# A nanobody on the helices of an HxlR family regulator

The starting design is a nanobody that lays all three CDR loops against a largely helical surface of an HxlR family transcriptional regulator from Pseudomonadota. Every structure here is predicted, and every binding outcome is inferred from those models, not measured.

Target: MEMPLRPTVLPDCTGVGDVLSRIGDKWSVQIIVVLHDSAQRFNGVKRGVPGISQQMLTRTLRNLERDGLVDRTVRASKPPQVEYVLTPLGRSLAGPVRALAAWAIEHRAAICDSRTTFDASEDENAHR

Starting nanobody: QVQLVESGGGLVQAGGSLRLSCAASGFTDNTLFSAWYRQAPGKEREWVAAILFDGSRTRYADSVKGRFTISRDNAKNTVYLQMNSLKPEDTAVYYCNVTVLAPGLRLKDYWGQGTQVTVSA

The predicted pose of the binder on its target:
């Protein structure tokens, strides 16, 4: 089976930029990392994402569910319990996220050196 | 439950070889890299080698370049350190380390209990 020669153009529902913004979102990547370890109930996810409010977590989980990255499931118990789990699509983001994290770790010293040089230059300019 | 178990250490004469293994269990798709460290008596623990989660990049301390090779077998979730041309100064306890991406986008390190390597003159 041949690989497509052109990327599929998605209709108005989403573009590449929207998908990349999901990865760059302050909360979404953290929720994906929490759920990568295991399925979690709402409060379990909240504990794993420092600083997120209940309202923001609710909104972010809905967006991830709408995008097909997270499923809500009902566990048979008394009372029934809702759990959140990564879909296969959501799990497929683990590789890209790990690659970016590894890149960040690998280049941390170079980034710190660059910041030091920039900050020193800004201090000299501020003497103007 | 996350566990790292090293094996393959022992006594060997200078110029000899050993292969260390680090079997990992309880990890998910959150690993970033695996590494070997060593600690000789009376010295600080020092980094020896590292390998990315997908095996695509390896790095070595200058003192072991050309003699040691780090590798991984993803099917067995195991990392290896092939140590050739061993010298008495390679004598140390060797520790396996795995770094993961944890909640809050923080790094978390896991360590094995270590395996002794002794290189006699």
């Amino acid at each position: 089976m041949e690989m497509p020669l052109r990327p599929t153009v998605l209709p108005d529902c989403t573009g590449v930029g929207d998908v990349l913004s999901r990865i760059g979102d302050k909360w979404s990547v953290q929720i994906i990392v929490v759920l990568h370890d295991s399925a979690q109930r709402f409060n379990g996810v909240k504990r794993g994402v420092p600083g997120i409010s209940q309202q923001m977590l609710t909104r972010t989980l809905r967006n991830l569910e709408r995008d097909g990255l997270v499923d809500r499931t009902v566990r048979a118990s008394k009372p029934p319990q809702v759990e959140y789990v990564l879909t296969p699509l959501g799990r497929s983001l683990a590789g890209p996220v790990r690659a970016l994290a590894a890149w960040a770790i690998e280049h941390r010293a170079a980034i710190c050196d660059s910041r030091t040089t920039f900050d020193a230059s800004e201090d000299e300019n501020a003497h103007r | 439950q996350v566990q790292l178990v090293e094996s393959g250490g022992g006594l060997v004469q200078a110029g000899g070889s050993l292969r260390l293994s680090c079997a990992a269990s309880g990890f998910t798709d959150n690993t970033l890299f695996s590494a070997w460290y060593r600690q000789a008596p009376g010295k600080e623990r020092e980094w020896v080698a590292a390998i990315l989660f997908d095996g695509s990049r390896t790095r070595y301390a200058d003192s072991v370049k050309g003699r040691f090779t780090i590798s991984r077998d993803n099917a067995k979730n195991t990392v290896y350190l092939q140590m050739n041309s061993l010298k008495p100064e390679d004598t140390a306890v060797y520790y396996c380390n795995v770094t993961v991406l944890a909640p809050g986008l923080r790094l978390k390190d896991y360590w094995g209990q270590g395996t002794q390597v002794t290189v006699s003159a």

Numbering is sequential along each chain, not by an antibody scheme, and residues are the nanobody's unless assigned to the target. CDR1 hydrogen-bonds to target H36, D37 and R98, while its L32 and F33 lean on the target helix bearing R98, A101 and I105. CDR2 meets that helix through F53 and R57. CDR3 spreads L101, P103, L105 and L107 over a patch including target Q30, V33, G48 and I105.

## CDR1 and its neighbours around target H36, D37 and R98

The first variant, T31H with R57N, is predicted to diminish binding sharply. T31 held target R98 through both backbone and side chain, and R57 formed a salt bridge with target E106. The variant has no reliable pose, and either edit could be responsible. The starting design remains the template, the best design so far, on which each variant is built.

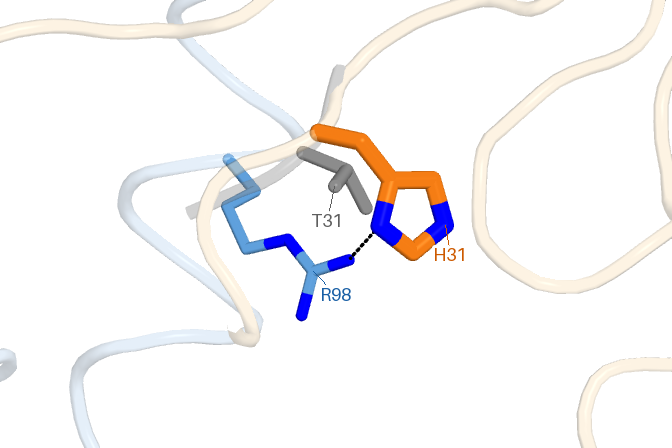
T31H beside target R98, with the old side chain gray, the new one orange and target residues blue. In every panel, a dashed line is a polar contact in that particular model; the description keeps to bonds found in a majority of the models.

With D29S, computed binding goes up. Serine keeps the backbone hydrogen bonds to target H36 and R98 and still rests against H36. Nearby, T31 loses its side-chain bond, but F27 now meets target D37, and N30 gains bonds to target H36 and the V33 backbone. Removing a negative charge near that target aspartate may let the loop settle. S29 enters the template.

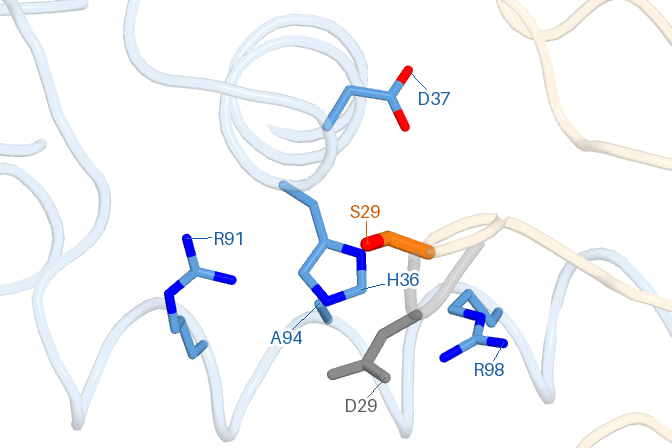
D29S among target H36, D37, R91, A94 and R98.

N30R is predicted to diminish binding. Arginine trades asparagine's hydrogen bonds to target V33, H36 and D37 for a salt bridge with D37, and L101 comes off target V33. A short amide seems to fit this site better than a long, charged side chain, so N30 stays.

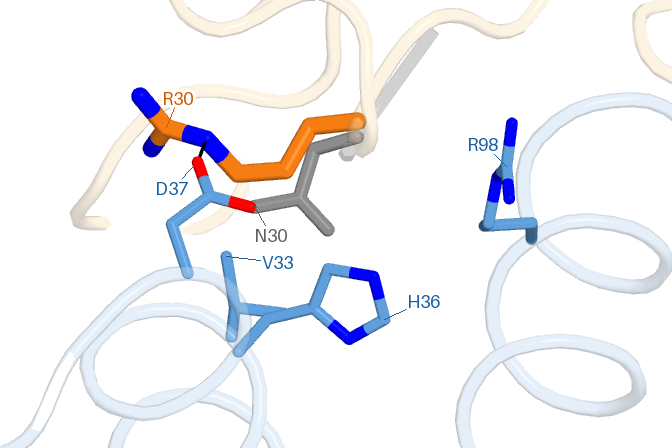
N30R with target V33, H36, D37 and R98.

## The target helix from R98 to E106 and the flanking loops

Combining F53A with G104L sends computed binding far down. F53 lay against target R98 and A99, while G104 made a backbone-to-backbone hydrogen bond with target G48. Alanine removes the ring, and leucine may disfavor a turn that glycine allows, but without a dependable pose neither explanation can be singled out.

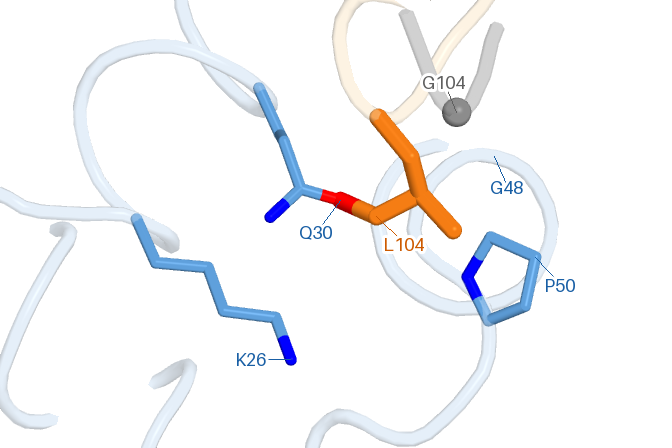
G104L near target K26, Q30, G48 and P50.

R59K leaves computed binding about level. In the template R59 forms a salt bridge with target E106, and lysine preserves it while adding some packing. Either positive side chain appears adequate, and R59 is retained.

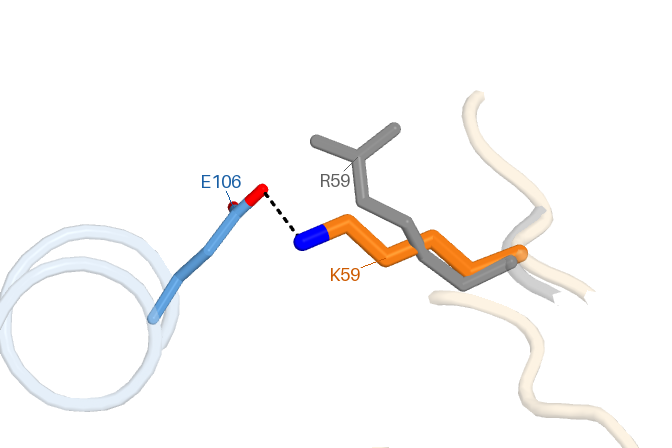
R59K opposite target E106.

Together, L32V and F33G are predicted to diminish binding greatly. L32 covered target R98 and A101, and F33 covered target A102 and I105. Shrinking both probably strips too much nonpolar surface from this helix, and no convincing docking remains.

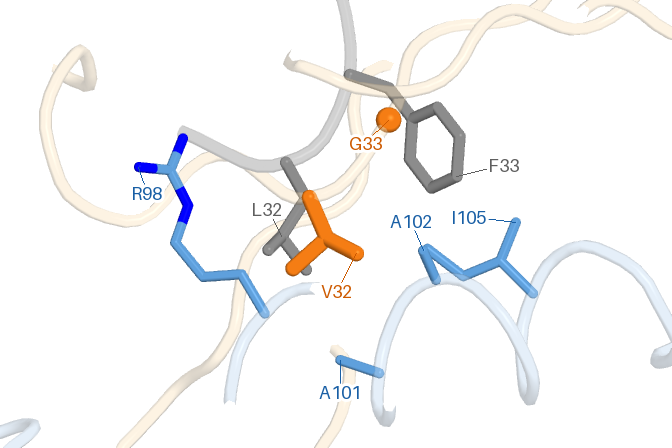
L32V and F33G along target R98, A101, A102 and I105.

Computed binding goes down with T31I. The backbone bond to target R98 survives, but F27 leaves target D37, and N30 loses its bonds to target V33 and H36. The larger, nonpolar side chain may shift CDR1 enough to disturb its neighbours.

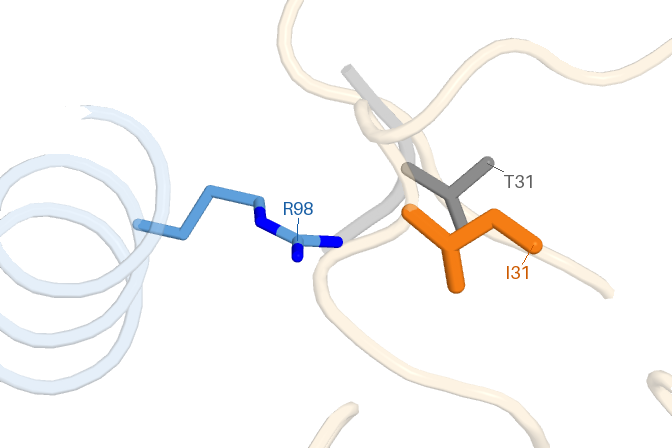
T31I next to target R98.

When N30R is paired with L105T, computed binding falls steeply. Besides replacing the hydrogen-bonding asparagine, this puts a small polar residue where leucine nestled against target V29 and Q30. The nanobody cannot be placed with confidence. N30R alone cost less, which suggests that losing the leucine adds to the damage.

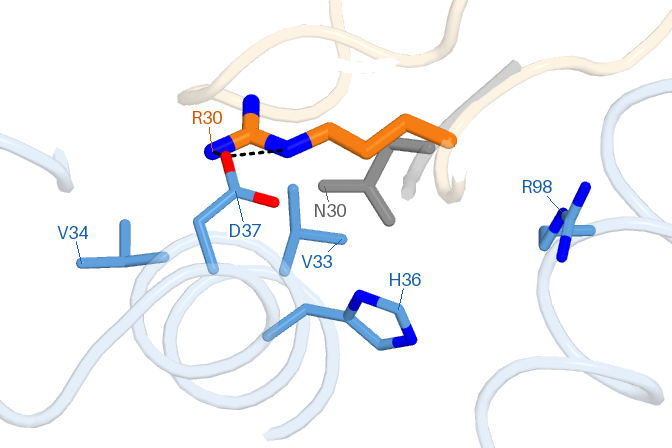
N30R amid target V33, V34, H36, D37 and R98.

F53Y is predicted to diminish binding. Tyrosine still lies on target R98 but loses target A99, and the G104 bond to target G48 disappears. The added hydroxyl may keep the ring from seating closely. The template still carries only D29S.

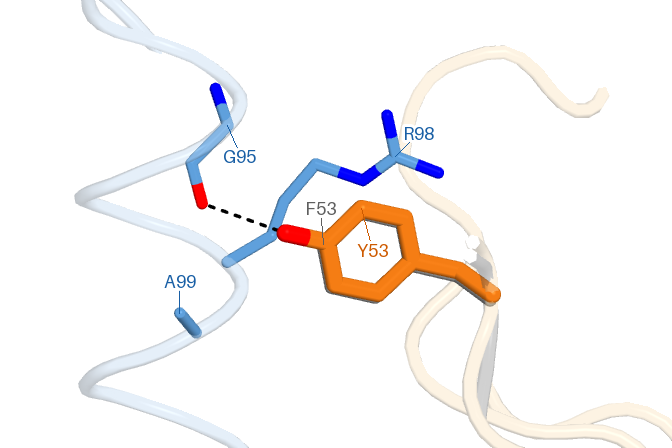
F53Y against target G95, R98 and A99.

## The edges at target R108 and D37

A102G with L107Y is predicted to boost binding. Nanobody position 102 only grazes target V33, before and after. Tyrosine keeps leucine's contact with target I105 and adds a hydrogen bond to target R108, a plausible source of the gain, though the edits are not separated. Elsewhere S29 gains a bond to the target H36 backbone, while N30 releases target D37 and G104 releases target G48. Both edits join the template.

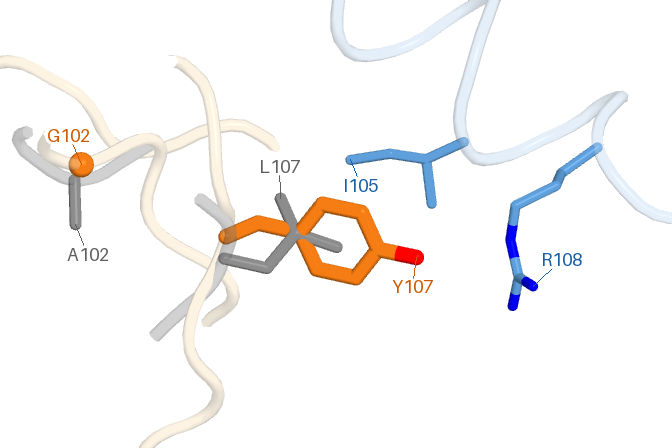
L107Y and A102G, with target I105 and R108.

With F27H and T99I, computed binding goes up. F27 was by now only brushing target D37, whereas histidine packs against it and forms a hydrogen bond, as suits a carboxylate. Nanobody position 99 stays at the fringe of target I105, and S29 loses its new bond to the target H36 backbone. The contacts point to histidine without isolating it, and both edits carry forward.

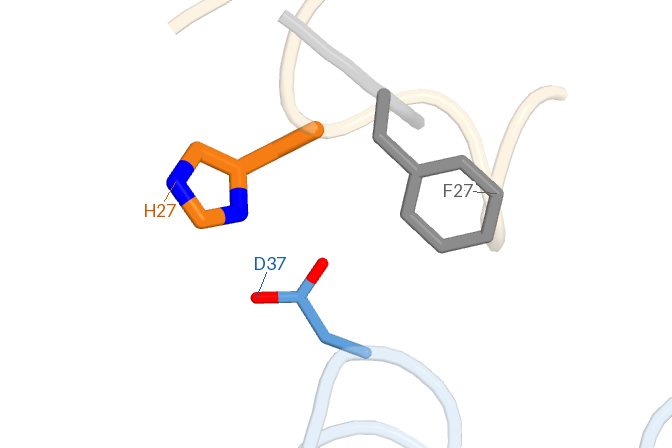
F27H beside target D37.

Y107N makes little difference to computed binding. Asparagine also contacts target I105 and hydrogen-bonds to target R108, so a polar group may matter more here than an aromatic ring. The template keeps Y107.

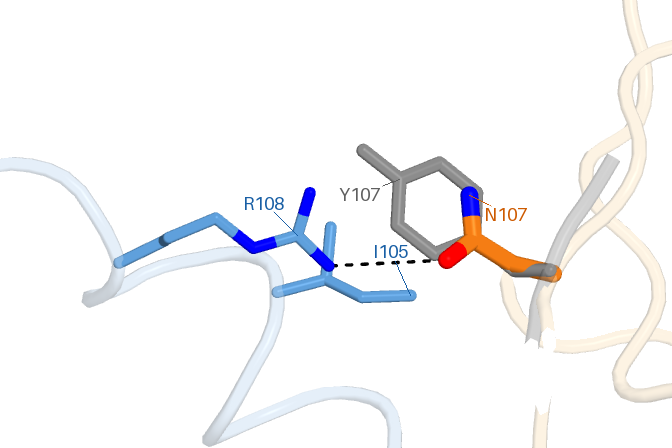
Y107N with target I105 and R108.

H27F plus N30Q is predicted to diminish binding severely. Phenylalanine finds no stable partner in place of histidine's hold on target D37. Glutamine merely touches target V33, giving up asparagine's bonds to that residue and target H36. Contacts from S29 to target H36, P103 to target G48 and Y107 to target R108 also go. Since earlier templates tolerated F27, the longer amide is suspect, but it is never tested alone.

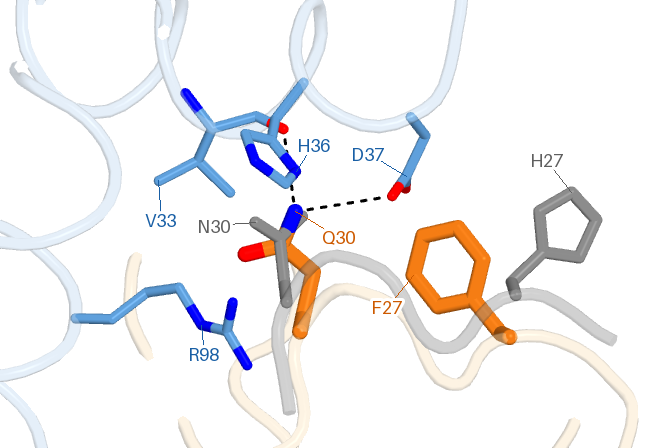
N30Q and H27F around target V33, H36, D37 and R98.

## The nonpolar patch at target V33, A101 and I105

Computed binding holds roughly steady with I99V. Both side chains only skim target I105, which probably explains the indifference, although F33 loses contact with target A102. I99 remains.

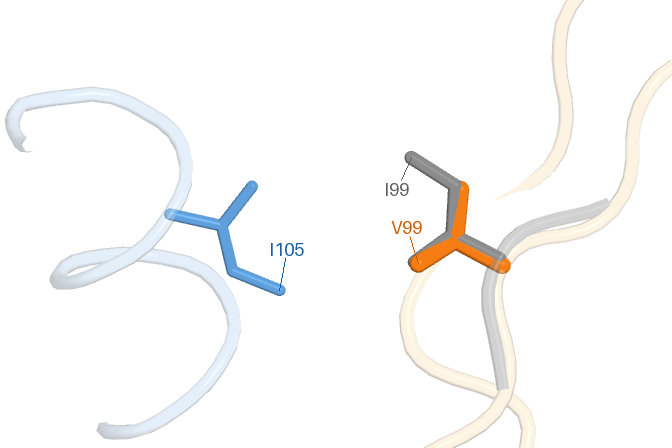
I99V near target I105.

S29G with L101F takes computed binding down. Glycine makes backbone bonds to target H36 and R98 but lacks serine's packing against H36. Phenylalanine meets target V33 and A101, just as leucine did. A looser CDR1 or a crowded ring could be responsible; the contacts do not settle it.

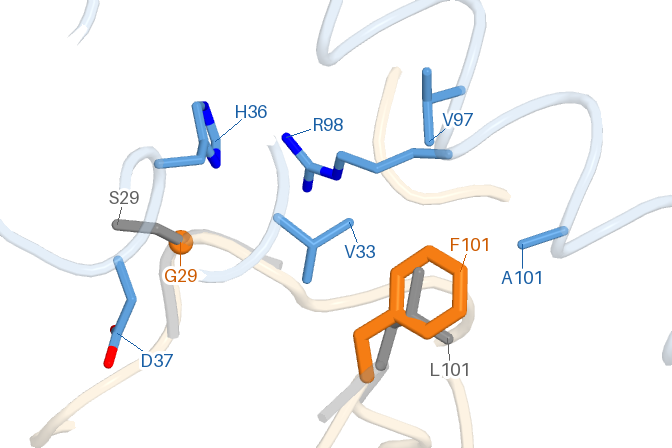
L101F and S29G with target V33, H36, D37, V97, R98 and A101.

For L32K with R59N, computed binding drops a long way. The template's leucine sat on target R98 and A101, and its arginine paired with target E106. The variant docks differently, with K32 bridging to target E83 and N59 scarcely reaching target G68 and L89. A positive charge beside target R98, combined with a lost salt bridge, plausibly makes the original site unfavorable.

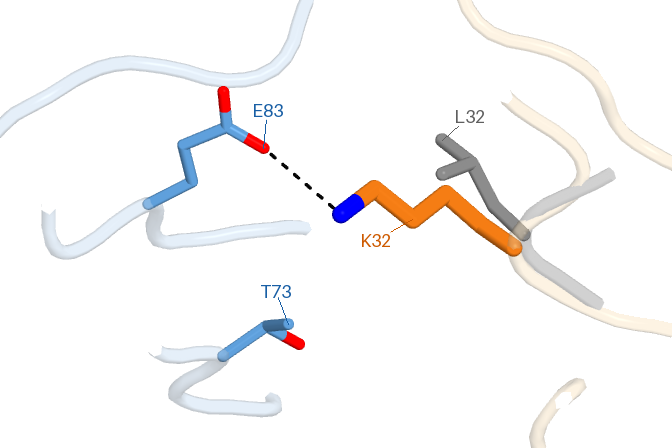
L32K with target T73 and E83, the old nanobody superimposed on the new pose.

## The whole interface

The best design carries F27H, D29S, T99I, A102G and L107Y. Its interface is confidently modelled, and its computed binding is far above that of the start.

Final nanobody: QVQLVESGGGLVQAGGSLRLSCAASGHTSNTLFSAWYRQAPGKEREWVAAILFDGSRTRYADSVKGRFTISRDNAKNTVYLQMNSLKPEDTAVYYCNVIVLGPGLRYKDYWGQGTQVTVSA

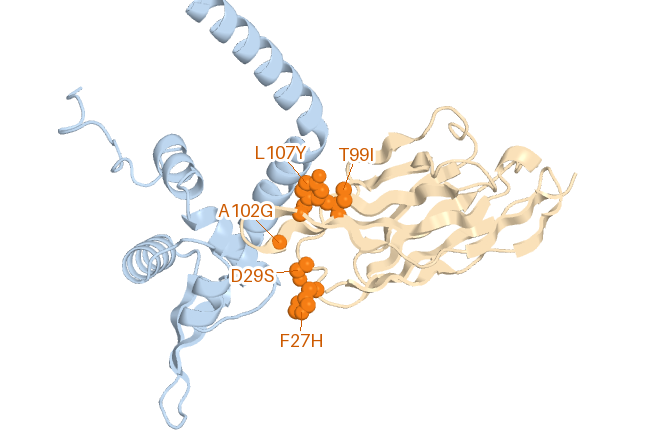
The final complex, with the target pale blue, the nanobody pale orange and side chains that differ from the start as orange spheres.

The predictions favor compact polar residues facing target H36 and D37: histidine at 27, serine at 29 and asparagine at 30, followed by threonine at 31, whose backbone holds target R98. Across the target's helices they favor nonpolar packing from L32, F33, F53, L101 and L105, with P103 against target G48. At the edges they favor positive residues at 57 and 59 for target E106, and a side chain at 107 that can both touch target I105 and hydrogen-bond to target R108.

Lysine at 59, valine at 99 and asparagine at 107 are tolerated in the models. Arginine at 30, isoleucine at 31 and tyrosine at 53 each lower predicted binding. The paired edits also argue, less specifically, against lengthening the amide at 30 and against shrinking or charging the nonpolar residues that cover the helices.